Substitutions in a nanobody modelled against a DUF6911 family protein

The target was a DUF6911 family protein from Enterobacteriaceae, and the sequence used may represent one domain of it. The site lay mainly on its strands, with adjoining loops and a small part of a helix, and mixed acidic side chains with hydrophobic and aromatic ones. All structures and changes in binding described here were computed, and none was measured.

Target sequence: MDWKKGTLTLDILNSGDDSAEMLQVRTENDYYLITLGEIVEDEYQVRTYWDSSKPDIGMVILGDYWPESQLTKDCELIVKILKEFFDTGNVSKELLN

Starting nanobody sequence: QVQLQESGGGLVQPGGSLRLSCAASGLTDLYKVRGWFRQAPGKEREFVAMISIIGGRTDYADSVKGRFTISRDNGKNTVYLQMDSLKPEDTAVYYCAAANLRPGKLSEPGAYDSWGQGTQVTVSS

Residues were numbered sequentially along each chain, without an antibody numbering scheme. In the starting model, the nanobody's CDR1 lay by target M22, R26 and D64, its CDR2 by E21 and Y44, and its CDR3 ran along the strand carrying Y44 and V46. Every substitution was made in the nanobody, and each trial was built on and compared with the best design so far.

In trial 1, I54S in CDR2 was predicted to be harmless, with no clear gain. The isoleucine had rested against target D11 and M22, whereas the smaller serine only grazed T9, D11 and L13. Elsewhere, binder Y31 stopped packing on target D64, and binder K105 lost its salt bridge to target E43, while a like-charge approach between binder D113 and target D64 disappeared. The isoleucine's packing apparently contributed little, and the starting design was retained.

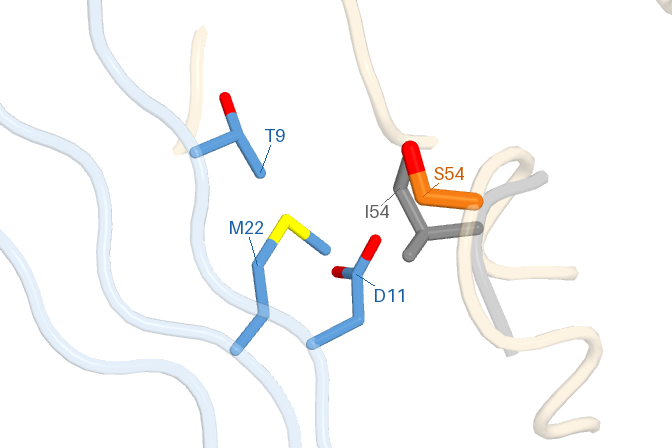
I54S beside target T9, D11 and M22, with the old side chain gray, the new one orange and target residues blue. These views use one predicted model apiece and draw its polar contacts as dashes; the discussion ignores those that don't recur across predictions.

Trial 2 combined L101F and R102H in CDR3, and predicted affinity was lower. L101 had packed on target M22 and V46, with a backbone hydrogen bond to T35, while R102 had lain against target W66 and bonded to the backbone of Y65. The variant could not be placed reliably. Phenylalanine may have been too bulky or histidine too short, but the effects could not be separated.

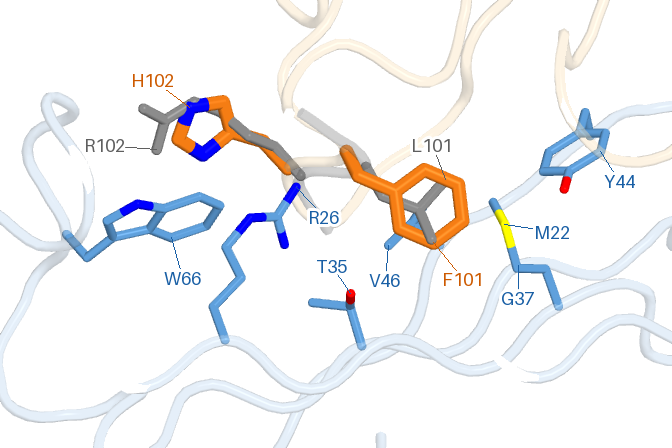
L101F and R102H with target M22, T35, V46 and W66.

R102P, tested alone in trial 3, was predicted to be damaging. No dependable model of the complex emerged. Proline cannot donate the hydrogen bond that arginine made to the backbone of target Y65, and it restricts the loop's backbone, so either property could have contributed.

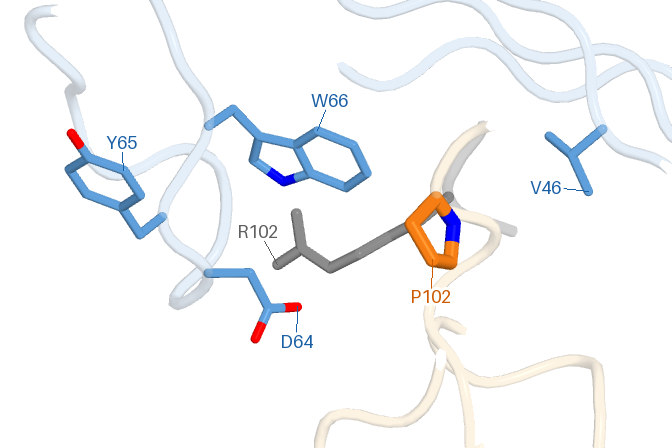
R102P near target D64, Y65 and W66.

Trial 4 paired N100R with L106T in CDR3 and was predicted to be harmful. N100 had hydrogen-bonded to target R26 and D64 and packed on R26 and W66. L106 had covered target Y44 and V46 while pairing its backbone with that of Y44. The variant's position was uncertain. A long cation beside target R26 and a smaller hydrophobic contact were both plausible liabilities.

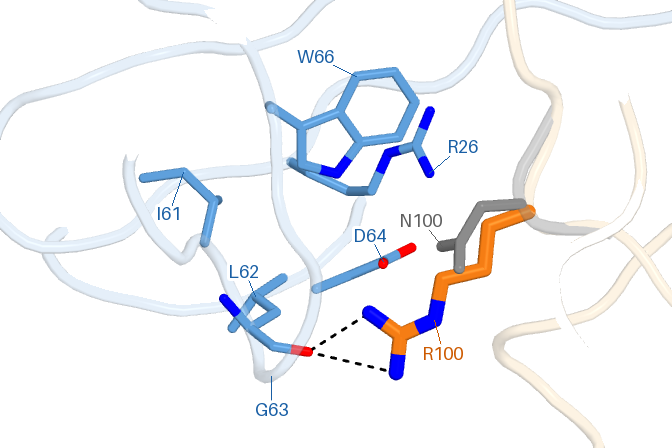
N100R among target R26, D64 and W66.

Predicted affinity was lower with P103S in CDR3, in trial 5. Proline had packed on target T48 and Q70, but serine kept only T48. Binder R57 also lost its hydrogen bond to the backbone of target G16 and its packing on Y44. The proline ring may have served both as a contact surface and as a restraint on the loop.

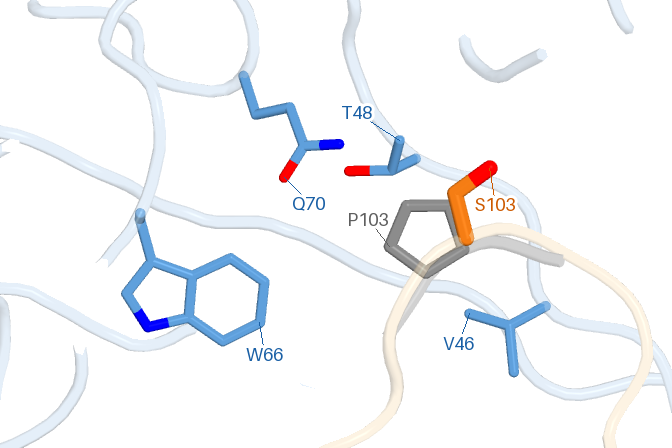
P103S next to target T48 and Q70.

In trial 6, K32L in CDR1 together with N100F in CDR3 was predicted to be damaging. K32 had leaned on target M22, and N100 had linked target R26 and D64. Phenylalanine has no side-chain groups to make those hydrogen bonds, but without a trustworthy model, this trial alone could not assign the loss to either substitution.

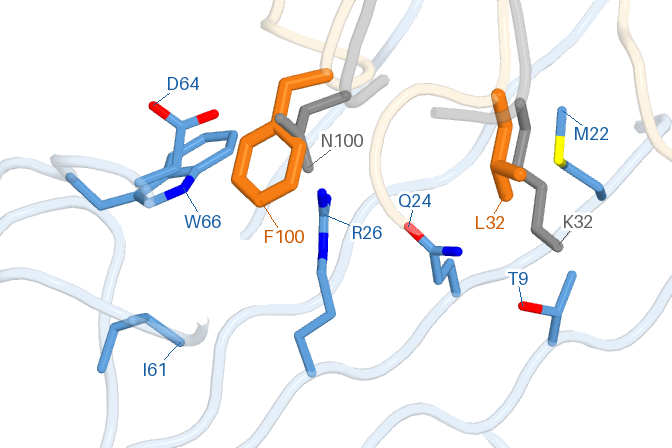
N100F and K32L with target M22, R26, D64 and W66.

Trial 7 introduced P103L, which was predicted to be harmful. Leucine packed on target R47 and T48 but did not reach Q70. Binder L30 gained contact with target T7, and binder Y31 stopped packing on target D64. Since a small polar residue and a larger hydrophobic one had both fared worse, proline's particular shape seemed to matter more than hydrophobicity.

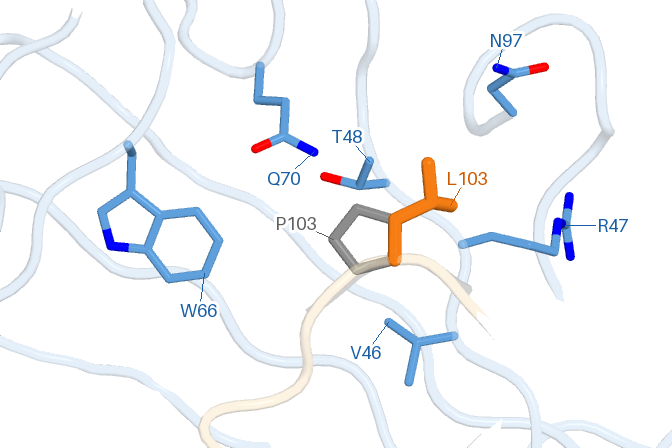
P103L near target R47, T48 and Q70.

V33G in CDR1 and L106K in CDR3, made together in trial 8, gave lower predicted affinity. V33 had made no consistent contact with the target, whereas L106 had sat on target Y44 and V46. The variant's placement was unresolved. Lysine would bring a charge to that hydrophobic patch, and glycine could loosen CDR1, so either might have been responsible.

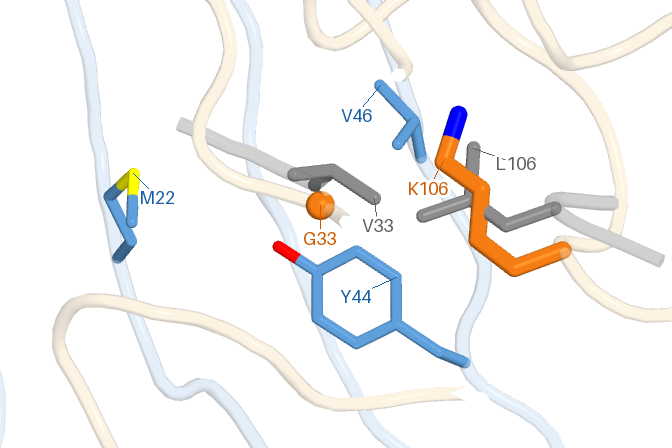
L106K and V33G with target M22, Y44 and V46.

In trial 9, L30F in CDR1 was predicted to be damaging. The backbone hydrogen bond from position 30 to target R26 gave way to packing on T7 and L62. Binder L101 gained contact with target Q24, but binder Y31, I54 and R57 lost their packing on target D64, M22 and Y44, respectively. In this background, accommodating the ring may have cost more than it returned.

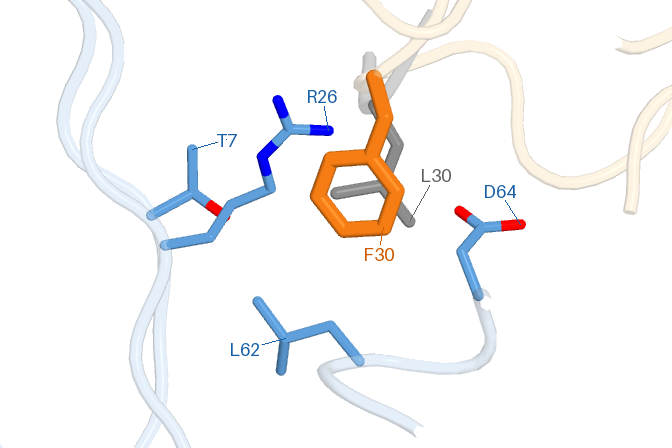
L30F among target T7, R26, L62 and D64.

Trial 10 tested K32L alone, and it was predicted to be advantageous. Leucine packed on target M22 as lysine had, and binder R57 lost its hydrogen bond to the backbone of target G16, so the contacts showed no obvious gain. An uncharged, hydrophobic side chain probably suited the methionine better. The result also pointed to N100F as the liability in trial 6. K32L was carried forward in the best design so far.

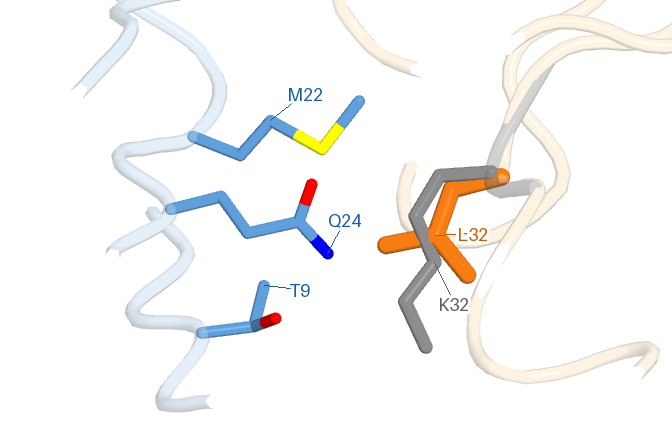
K32L beside target T9, M22 and Q24.

With R57S in CDR2, in trial 11, predicted affinity was lower. Arginine had packed on target E21, I39 and Y44. Serine kept the contacts with I39 and Y44 and hydrogen-bonded to E21 through both backbone and side chain, but binder N100 and L101 stopped packing on target R26 and T35, respectively. The new bonds may not have compensated for removing a long, positive side chain from an acidic region.

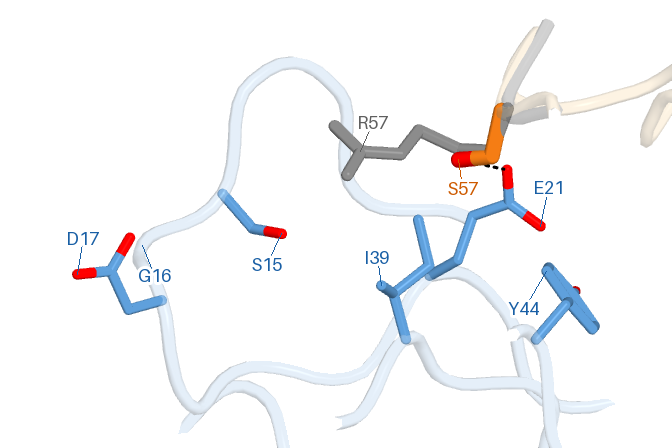
R57S near target D17, E21, I39 and Y44.

Y31L in CDR1 was predicted to be harmful in trial 12. Tyrosine had both hydrogen-bonded to and packed on target D64, which leucine scarcely reached. Binder P103 gained contact with target W50, while binder N100 stopped packing on target R26. The likeliest explanation was that the carboxylate had lost a hydrogen-bond donor that leucine could not replace.

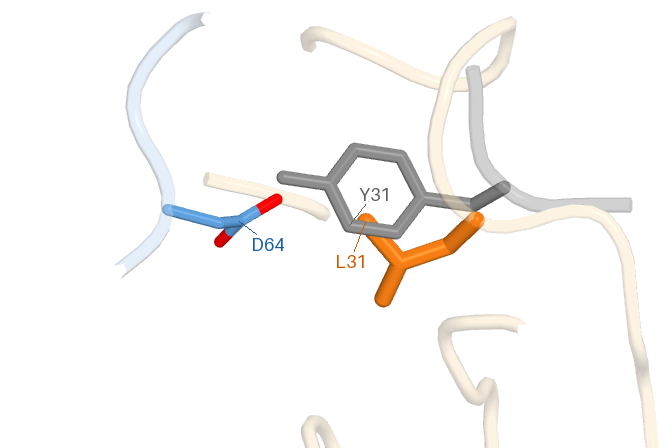
Y31L next to target D64.

Trial 13 combined R34K in CDR1 with P103A in CDR3, and predicted affinity was far lower. Neither residue at position 34 made lasting contact with the target. Alanine kept target T48 but lost Q70, like the earlier replacements for proline. A backbone hydrogen bond to target R26 was lost at binder L30 and gained at N100, and binder I54 and R57 stopped packing on target M22 and Y44, respectively. An indirect contribution from R34K could not be excluded.

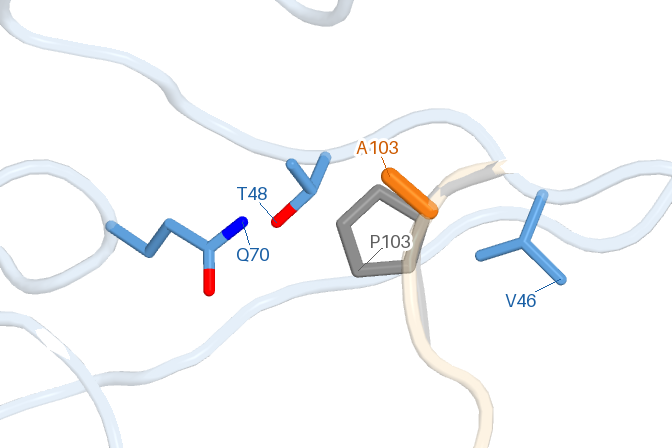
P103A with target V46, T48 and Q70.

In trial 14, M50L and D59N in CDR2 were together predicted to be helpful. Leucine packed on target Y44 as methionine had. D59 had sat close to the like charge of target E43, whereas the neutral asparagine hydrogen-bonded to the backbone and side chain of D42. Binder L32 gained packing on target T9, and binder V33 on Y44. Against this, binder R57 left Y44, binder K105 lost its salt bridge to E43, and binder D62 came near the acidic target D42. Relief of repulsion at position 59 was a plausible reason, although neither substitution was tested alone. Both joined K32L in the best design so far.

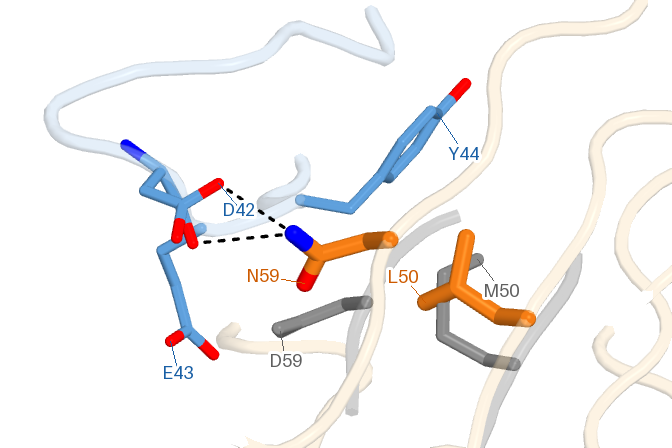
D59N and M50L beside target D42, E43 and Y44.

R102W, in trial 15, was predicted to be severely damaging. Tryptophan spread across target W66, P67 and Q70 but lost arginine's hydrogen bond to the backbone of Y65. Broader packing apparently could not replace that bond or the positive charge near an acidic surface, a reading consistent with R102P.

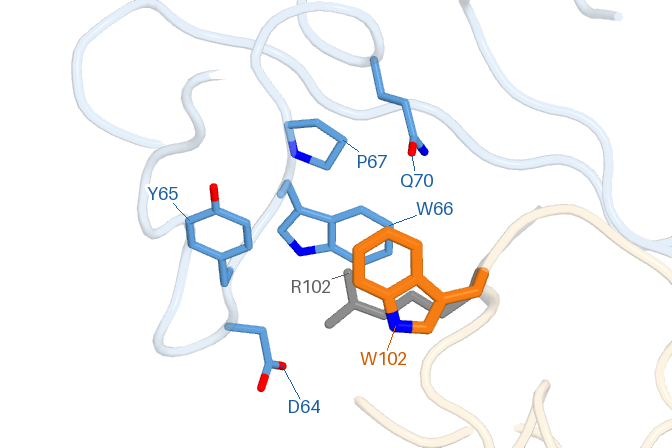
R102W near target Y65, W66, P67 and Q70.

Predicted affinity was far lower in trial 16, which paired R102H with L106D. No reliable placement was obtained. The pair removed the arginine that reached the backbone of target Y65 and put a carboxylate where leucine had covered target Y44 and V46, next to an already acidic stretch. Both changes looked unfavorable, but their shares were unknown.

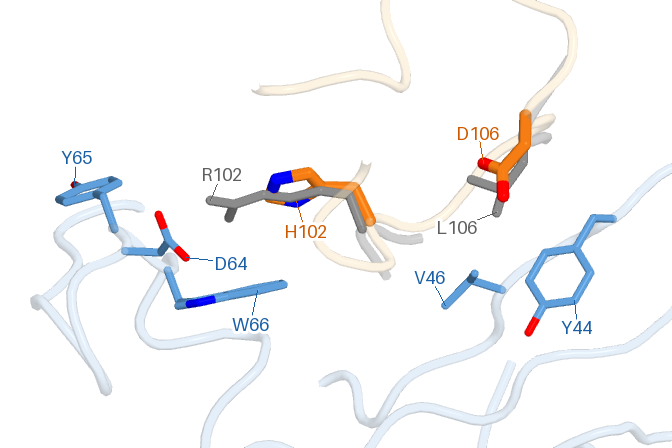
R102H and L106D with target Y44, V46, Y65 and W66.

Trial 17 made R102I and G104V in CDR3, a combination predicted to be very harmful. Isoleucine still packed on target W66 but lost the hydrogen bond to Y65. Valine preserved glycine's backbone pairing with target V46. The loss resembled that with R102W, although strain from a branched residue at position 104 could have added to it.

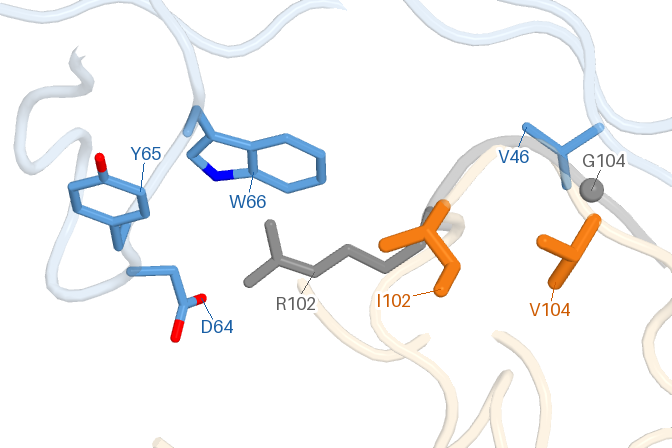
R102I and G104V near target V46, Y65 and W66.

In trial 18, L30F was made on the design carrying K32L, M50L and D59N, and was predicted to be tolerated, without clear benefit. Here leucine already packed on target T7 and L62. Phenylalanine kept those contacts and added R26, while binder L32 lost contact with target T9. Unlike in trial 9, position 30 had no backbone hydrogen bond to give up, which may explain the milder result. Leucine was retained.

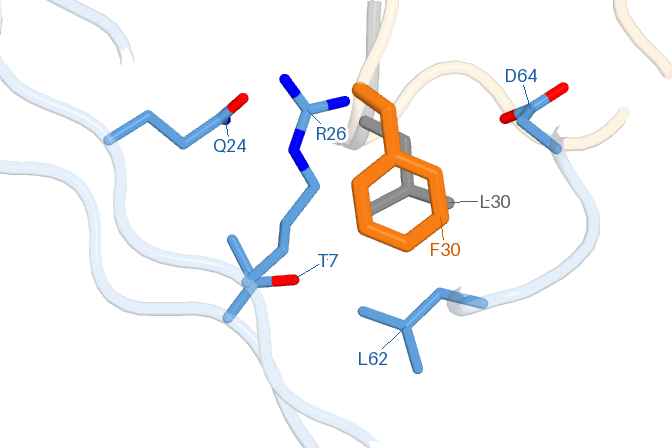
L30F among target T7, R26 and L62.

The best design overall was that of trial 14, carrying K32L, M50L and D59N. Its predicted affinity was far higher than that of the starting nanobody, although confidence in the modelled interface was only moderate.

Final nanobody sequence: QVQLQESGGGLVQPGGSLRLSCAASGLTDLYLVRGWFRQAPGKEREFVALISIIGGRTNYADSVKGRFTISRDNGKNTVYLQMDSLKPEDTAVYYCAAANLRPGKLSEPGAYDSWGQGTQVTVSS

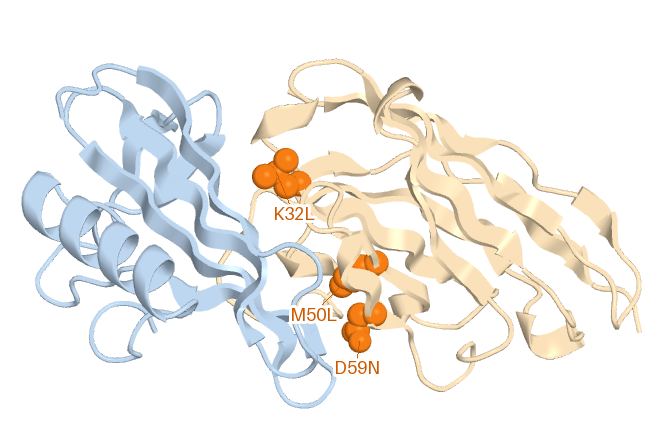
The final complex, with the target pale blue, the binder pale orange and the side chains that differ from the start as orange spheres.

Taken together, the predictions favored preserving CDR3, where binder G104 and L106 paired their backbones with target V46 and Y44. The clearest side-chain preferences in that loop were arginine at 102, reaching the backbone of target Y65, and proline at 103, against target T48 and Q70. A small polar residue at 100, between target R26 and D64, and leucines at 101 and 106 over the hydrophobic patch also appeared suitable, though these positions were changed only in pairs.

Outside CDR3, the predictions favored tyrosine at binder position 31 for target D64, leucine at 32 against target M22, and arginine at 57 near target E21. Leucine at 50 on target Y44 and a neutral amide at 59 beside target D42 and E43 were favored as a pair. Position 54 tolerated a smaller residue, and extra bulk at 30 brought no gain. The models argued against trading hydrogen-bond donors for hydrophobic bulk, replacing the CDR3 proline and, more tentatively, placing charge on the hydrophobic patch or acidic side chains beside the target's own.